# Mutations at the interface between a nanobody and a peroxiredoxin

The surface covered by the nanobody combined helices, short stretches of strand and exposed loops, with charged side chains bordering a hydrophobic patch. It belonged to the target, a thioredoxin-dependent peroxiredoxin from Actinomycetota. All structures and binding effects described here were computed, and none was measured in a laboratory.

Target sequence: MPAEVGDRAPDFTLPADSWEREVSLEEVLREGPVVLFFYPGDWSSVCTDQLDEVQDNLQEFSRRGARVLAISVDSPWSHRAWAEARGITFPLLSDFLRGVARDYGVLNERGFAERAYFVIDRDGRIRARRVERTPRDRPPLERVLGDLDGLL

Starting nanobody sequence: QLQLVETGGGLVKPGGSLRLSCVVSGFTLSNYYMAWVRQAPGKELEWVSTIAAKVGRTYYEDSVRGRFTISTDNAKNTLYLQMSSLKPEDTAVYYCARAPLFFWRGPRDMDPWGQGTQVTVSS

The two are predicted to dock like this:
């Protein structure tokens, strides 16, 4: 079954800006709750707009004690180049083998992650799960922050 | 042998200005993200600012935005922090460090570090 609200978030360790630099969900959760974004792929205009908005408002997440992670199936090479081009400083994680998107129930038939986000509390429990109806729909930042506020 | 050497610290009155410098040897700073991090007495390390010199982007912690300016002189392999409108709460040891692209654990992800330079804001 896909990861549902109330379930323990499937753990993962994924490459970030190189194959050698990995990020573990468990390790990040030690720093605070996590907002985990899934997106179809680097370089698209919709994904660019979404991640730029998150970057511009990172302090709203940090004020709430949260960390931001984003996952797509792109390689760490694509993630590094894209983050440098856009000025993204939160981790872009490479689900190159699609295992994590599958575990979270957001891998589509075309082999991309659906546009979705999860709010995961410090205990590793999913407190919010949103999957957008179409790849063109972006989660409104206010909704994401509202779900994060629900942790308290 | 990688070395980062900070200079420019000192005692300054509230509202004053100071420019910190960090001379880098052993690597070309413009190929990396470079950061300023500070530690006030009895406090944890606090990220202050990052520059991605390759793409020309700068990032600031909220408390310093509009007051501090990070920059580089690539020909001198030197990182700067121009500080203005200084407040007593800016009192800290200031370090320059090389940062990875993503530093989700904060300052602990940075390597190498300078030795630091003391900034004291006091009347």
């Amino acid at each position: 079954m896909p990861a549902e609200v109330g379930d323990r978030a499937p753990d993962f360790t994924l490459p970030a800006d190189s194959w050698e630099r990995e990020v573990s969900l468990e390790e990040v959760l030690r720093e605070g709750p996590v907002v985990l974004f899934f997106y179809p792929g680097d370089w698209s205009s919709v994904c660019t707009d979404q991640l730029d908005e998150v970057q511009d408002n990172l302090q709203e997440f940090s004020r709430r004690g949260a960390r931001v992670l984003a996952i797509s199936v792109d390689s760490p090479w694509s993630h590094r180049a894209w983050a440098e081009a856009r000025g993204i400083t939160f981790p872009l994680l490479s689900d190159f083998l699609r295992g994590v998107a599958r575990d979270y129930g957001v891998l589509n038939e075309r082999g991309f992650a659906e546009r979705a986000y999860f709010v995961i509390d410090r205990d590793g429990r999913i407190r919010a799960r949103r999957v957008e109806r179409t790849p063109r729909d972006r989660p409104p930042l206010e909704r994401v922050l509202g779900d994060l506020d629900g942790l308290l | 042998q990688l070395q980062l050497v900070e200079t420019g610290g000192g005692l300054v009155k509230p509202g004053g200005s100071l420019r910190l410098s960090c001379v880098v040897s052993g690597f070309t700073l413009s190929n990396y993200y470079m950061a300023w991090v500070r530690q006030a007495p009895g406090k944890e390390l606090e990220w202050v600012s990052t520059i991605a010199a390759k793409v020309g982007r700068t990032y600031y912690e909220d408390s310093v935005r509009g007051r501090f300016t990070i920059s580089t002189d690539n020909a001198k392999n030197t990182l700067y922090l121009q500080m203005s409108s200084l407040k007593p709460e800016d009192t800290a040891v200031y370090y320059c460090a090389r940062a990875p692209l993503f530093f989700w654990r904060g300052p602990r992800d940075m390597d190498p570090w300078g030795q630091g330079t003391q900034v004291t804001v006091s009347s």

Residues are numbered sequentially along each chain, without an antibody numbering scheme. In the starting design, which served as the first lead, CDR1 and CDR2 met the target between Glu84 and Thr89. CDR3 laid Phe102 and Trp104 around target Pro91, while its Arg105 and Arg108 paired with target Glu27 and Glu31.

## Round 1: L101R

The first round concerned L101R in CDR3, which left predicted binding about the same. Leu101 had rested against target Asp17, Arg80, Ala83 and Glu84. Arginine formed a salt bridge with Asp17 and hydrogen bonds to the target backbone at Ile88 and Phe90. Losses elsewhere, including the hydrogen bond from binder Arg57 to target Ala85, may have offset these gains. The starting design remained the lead.

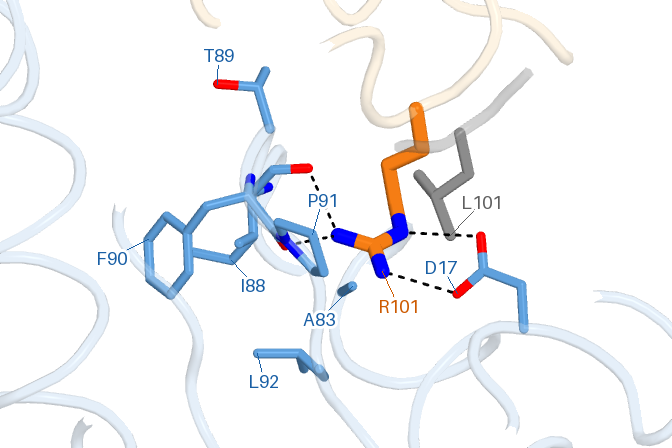
L101R near target Asp17, Ile88 and Phe90, with the old side chain in gray, the new one in orange and target residues in blue. Only one of the repeated predictions is pictured each time, with dashes for its possible hydrogen bonds; the text counts only contacts that most of the models share.

## Round 2: R57Q

When R57Q was made in CDR2, predicted binding fell sharply. Arg57 had hydrogen-bonded to the backbone of target Ala85 and lain along Arg86 and Gly87. Glutamine is shorter and uncharged, and may serve exposed carbonyls less well, but the variant could not be placed reliably on the target and was dropped.

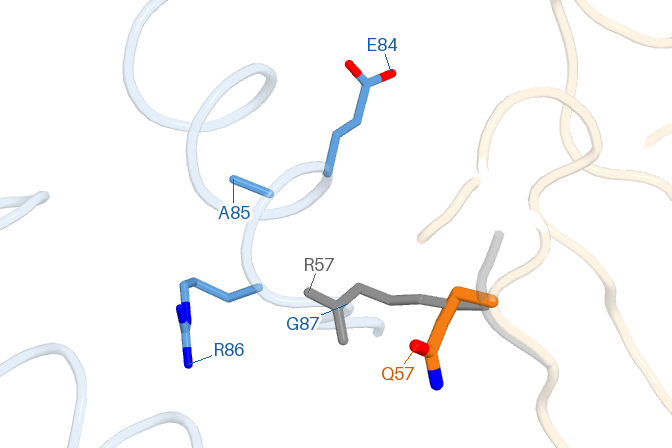
R57Q laid onto the earlier design's pose, beside target Glu84 to Gly87.

## Round 3: R57Y

The R57Y variant was predicted to bind far worse than the current lead. It too lacked a dependable binding orientation. Since neither an amide nor an aromatic ring could substitute, arginine's charge and flexible reach probably mattered, and Arg57 was retained.

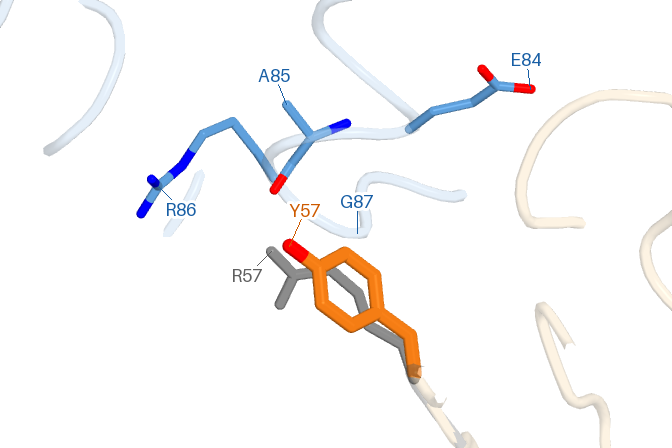
R57Y laid onto the earlier design's pose, beside target Ala85, Arg86 and Gly87.

## Round 4: P100E

With P100E in CDR3, binding would probably be compromised. Pro100 had touched target Arg21. Glutamate formed a salt bridge with that arginine but also approached the negative charge of target Asp17, and binder Phe102 lost its backbone hydrogen bond to Arg21. Repulsion, or the loss of proline's rigidity, may have outweighed the new pairing. Proline stayed.

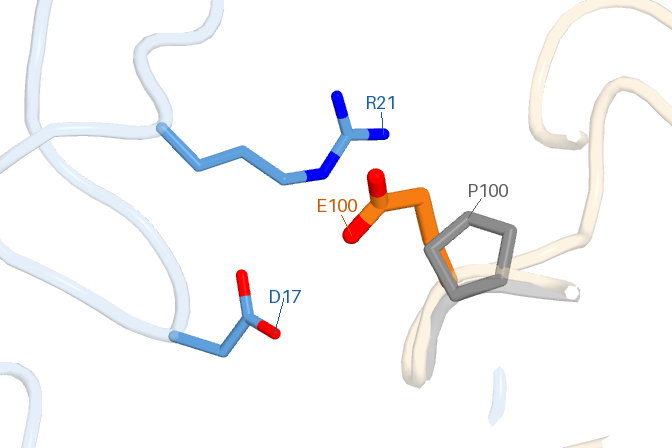
P100E with target Asp17 and Arg21.

## Round 5: L101R/F103W/W104Y

Next came L101R/F103W/W104Y in CDR3, which helped predicted binding and became the current lead. Arg101 again engaged target Asp17 and the backbone of Ile88 and Phe90. Trp103, like the phenylalanine before it, only grazed target Thr89. Tyr104 preserved the packing against target Val23 and Val28, gave up Pro91, and gained contact with Arg67, including a backbone hydrogen bond.

As in round 1, binder Tyr33 left target Glu84 for Gly87, Thr89 and the backbone of Ile88. Because L101R alone had been neutral, the gain could be credited only to the combination.

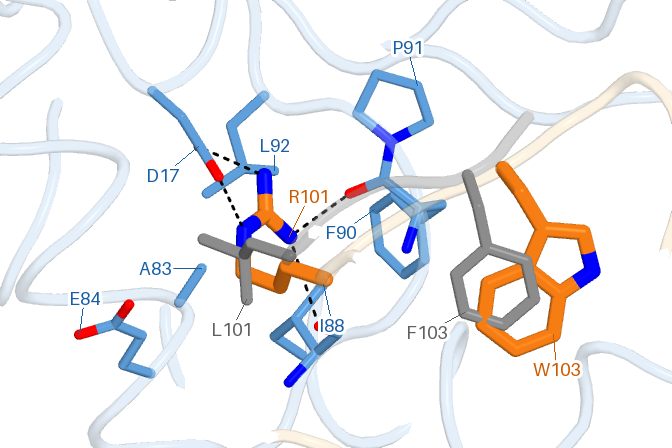
L101R/F103W with target Asp17, Ala83, Ile88 and Phe90.

## Round 6: Y104W

When the reversion Y104W was made, predicted binding held about level. Tryptophan kept the tyrosine's contacts, including the backbone hydrogen bond to target Arg67, and also reached Glu31 and Pro91. The larger ring brought no evident benefit, which suggested that W104Y had contributed little in round 5. The lead kept Tyr104.

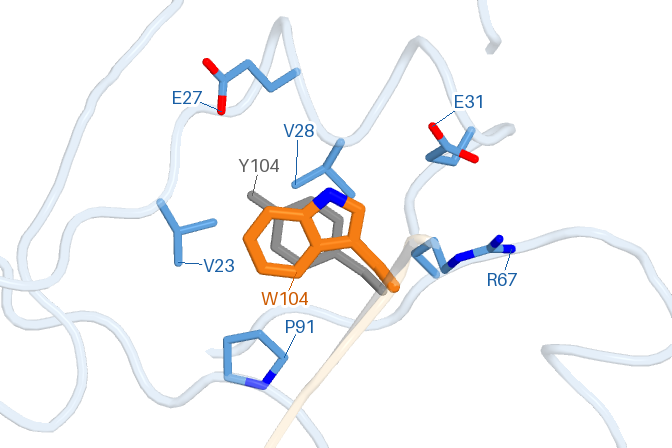
Y104W among target Val23, Val28, Glu31, Arg67 and Pro91.

## Round 7: F102D

The F102D variant was computed to bind far worse and was discarded. In the lead, Phe102 sat among target Ala16, Asp17, Arg21, Val23, Phe90 and Pro91. No trustworthy complex emerged with aspartate, plausibly because it would bury a negative charge in a largely nonpolar site next to Asp17.

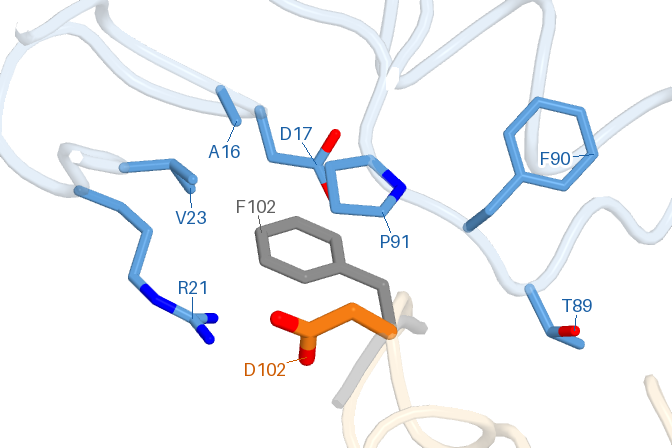
F102D laid onto the earlier design's pose, among target Asp17, Val23, Phe90 and Pro91.

## Round 8: F102M

With F102M, binding was expected to weaken, though less severely than with aspartate. Methionine still touched target Ala16, Arg21, Val23 and Pro91, but no longer Asp17 or Phe90. A flexible hydrophobic chain appeared to be only a partial substitute for the broad ring, and Phe102 remained.

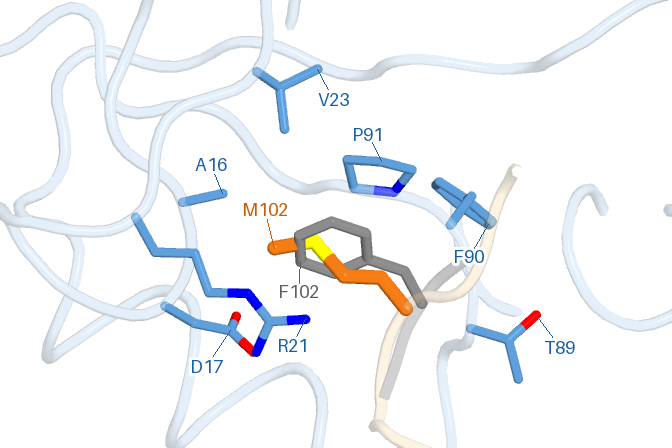
F102M with target Ala16, Arg21, Val23, Phe90 and Pro91.

## Round 9: Y59G

This round turned to Y59G in CDR2, which improved predicted binding and was carried forward. Tyr59 had contacted target Gln55 and Thr89 and hydrogen-bonded to the backbone of Gly87, whereas glycine made no lasting contact. However, binder Arg57 gained a hydrogen bond to the backbone of target Asp52 and packing against Gly87, and the binder's framework Trp47 met target Gln59. Removing the ring may have let these neighbors settle closer.

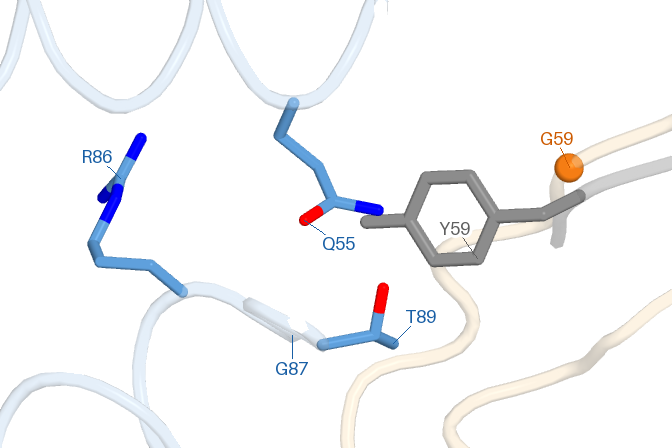
Y59G beside target Gln55, Gly87 and Thr89.

## Round 10: Y33I/R101G/W103Y

When Y33I/R101G/W103Y was introduced, predicted binding dropped steeply, and the lead was unchanged. The variant had no convincing placement. It lacked the side chains with which Tyr33 and Arg101 had bonded to the target backbone at Ala83, Ile88 and Phe90, and the charge that had paired with Asp17. These were likely causes, although no single mutation could be blamed.

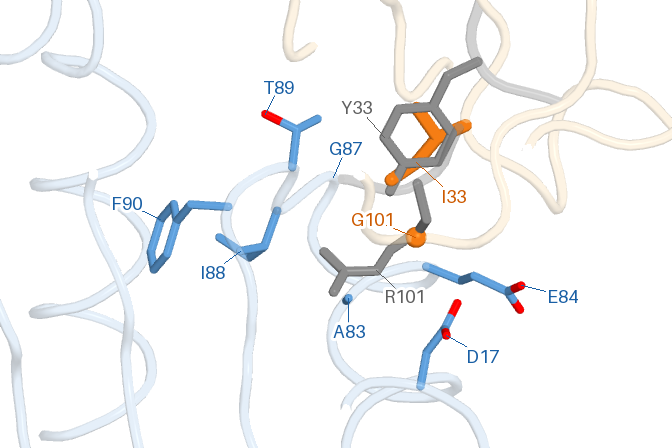
Y33I/R101G laid onto the earlier design's pose, near target Asp17, Ala83, Ile88 and Phe90.

## Round 11: Y33V/F102V/W103F

The Y33V/F102V/W103F variant was predicted to bind far worse and was set aside, its position on the target uncertain. Valine could offer neither the hydroxyl of Tyr33 nor the broad surface of Phe102. Trp103 had only brushed target Thr89, so its replacement seemed a less likely cause, but the effects were not separated.

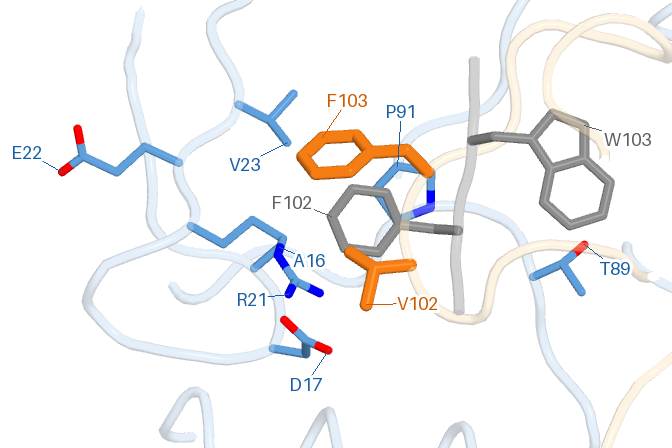
F102V/W103F laid onto the earlier design's pose, near target Ala16, Val23, Thr89 and Pro91.

## Round 12: Y33M

With Y33M alone in CDR1, binding would probably be severely impaired. Methionine maintained the packing against target Gly87 and Thr89 but lost the hydrogen bonds to the backbone of Ala83 and Ile88. Binder Arg57 also lost its bond to the backbone of target Asp52. Packing alone therefore seemed insufficient here, and Tyr33 was kept.

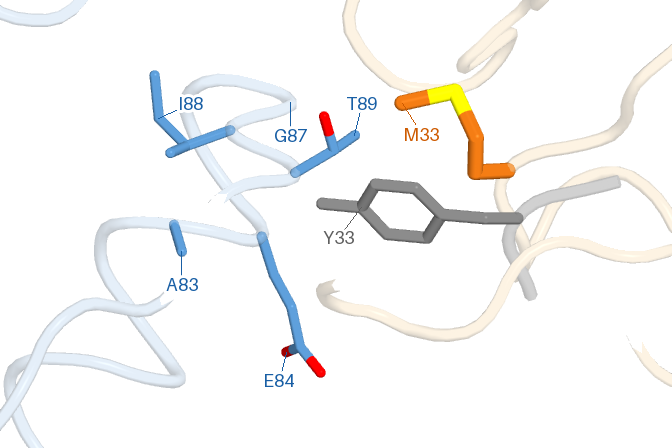
Y33M beside target Ala83, Gly87, Ile88 and Thr89.

## Round 13: Y104V

The next mutation was Y104V, which made little difference to predicted binding and was not adopted. Valine still lay against target Val23 and Val28 and exchanged packing on Arg67 for Glu27, while the backbone hydrogen bond to Arg67 survived. An aromatic ring thus appeared dispensable here.

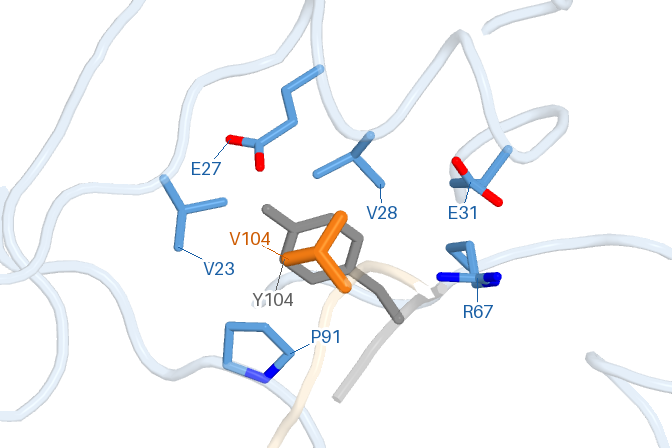
Y104V with target Val23, Glu27, Val28 and Arg67.

## Round 14: Y104E

When Y104E was made, computed binding went down greatly, and Tyr104 again stayed. No reliable arrangement was found for the complex. Unlike tyrosine, tryptophan or valine, glutamate would bring a negative charge against target Val23 and Val28 and near Glu27 and Glu31, so desolvation and repulsion were plausible explanations.

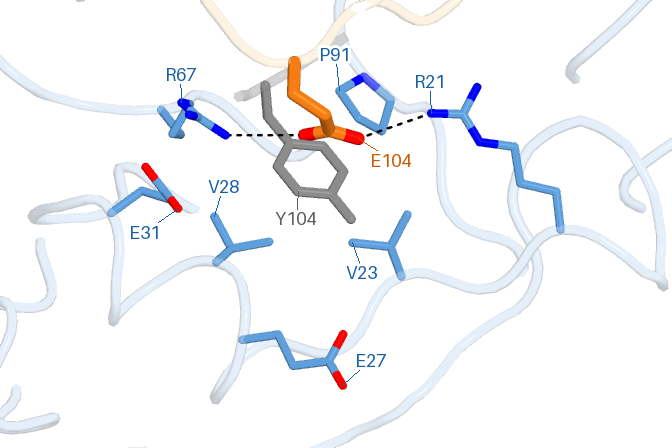
Y104E laid onto the earlier design's pose, among target Val23, Glu27, Val28 and Glu31.

## Round 15: T50H

The T50H variant was predicted to bind better and became the lead. Thr50 in CDR2 had made no persistent contact, whereas the larger histidine reached target Thr89. Binder Tyr33 also gained packing against target Ile88, although binder Phe102 lost touch with target Asp17. The imidazole ring may have filled spare space beside the target loop.

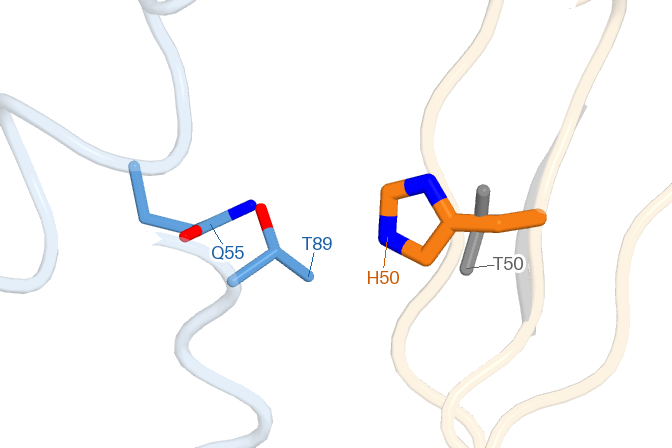
T50H with target Gln55 and Thr89.

## The T50H/Y59G/L101R/F103W/W104Y design

The best design overall carried T50H/Y59G/L101R/F103W/W104Y. It was predicted to bind far better than the starting nanobody, and its interface was modeled with confidence.

Final sequence: QLQLVETGGGLVKPGGSLRLSCVVSGFTLSNYYMAWVRQAPGKELEWVSHIAAKVGRTGYEDSVRGRFTISTDNAKNTLYLQMSSLKPEDTAVYYCARAPRFWYRGPRDMDPWGQGTQVTVSS

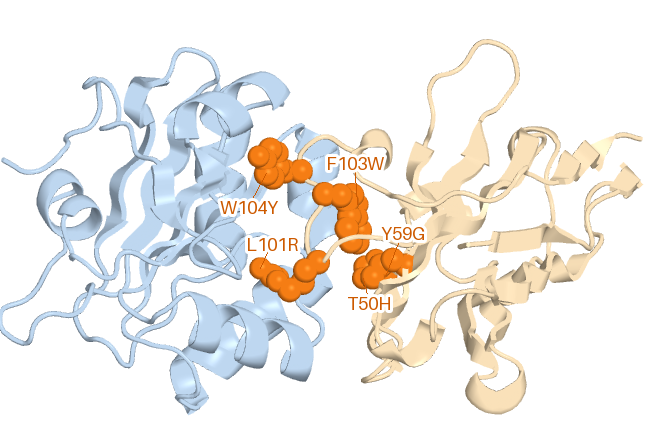
The whole final complex, with the target in pale blue, the binder in pale orange and side chains that differ from the start as orange spheres.

The predictions favored a binder that offered hydrogen bonds to the target's exposed backbone between Ala83 and Phe90, through tyrosine at position 33 and arginines at 57 and 101, although Arg101 brought no gain alone. In the final model, Arg57 also formed salt bridges with target Asp52 and Asp56, and Arg101 with target Asp17. The hydrophobic patch around target Val23 was best served by phenylalanine at binder position 102, while 104 accepted tyrosine, tryptophan or valine. In CDR2, glycine was favored at 59 and, in that background, histidine at 50.

The predictions disfavored acidic side chains at binder positions 100, 102 and 104, all near acidic target residues, along with every tested replacement of Tyr33, Arg57 or Phe102.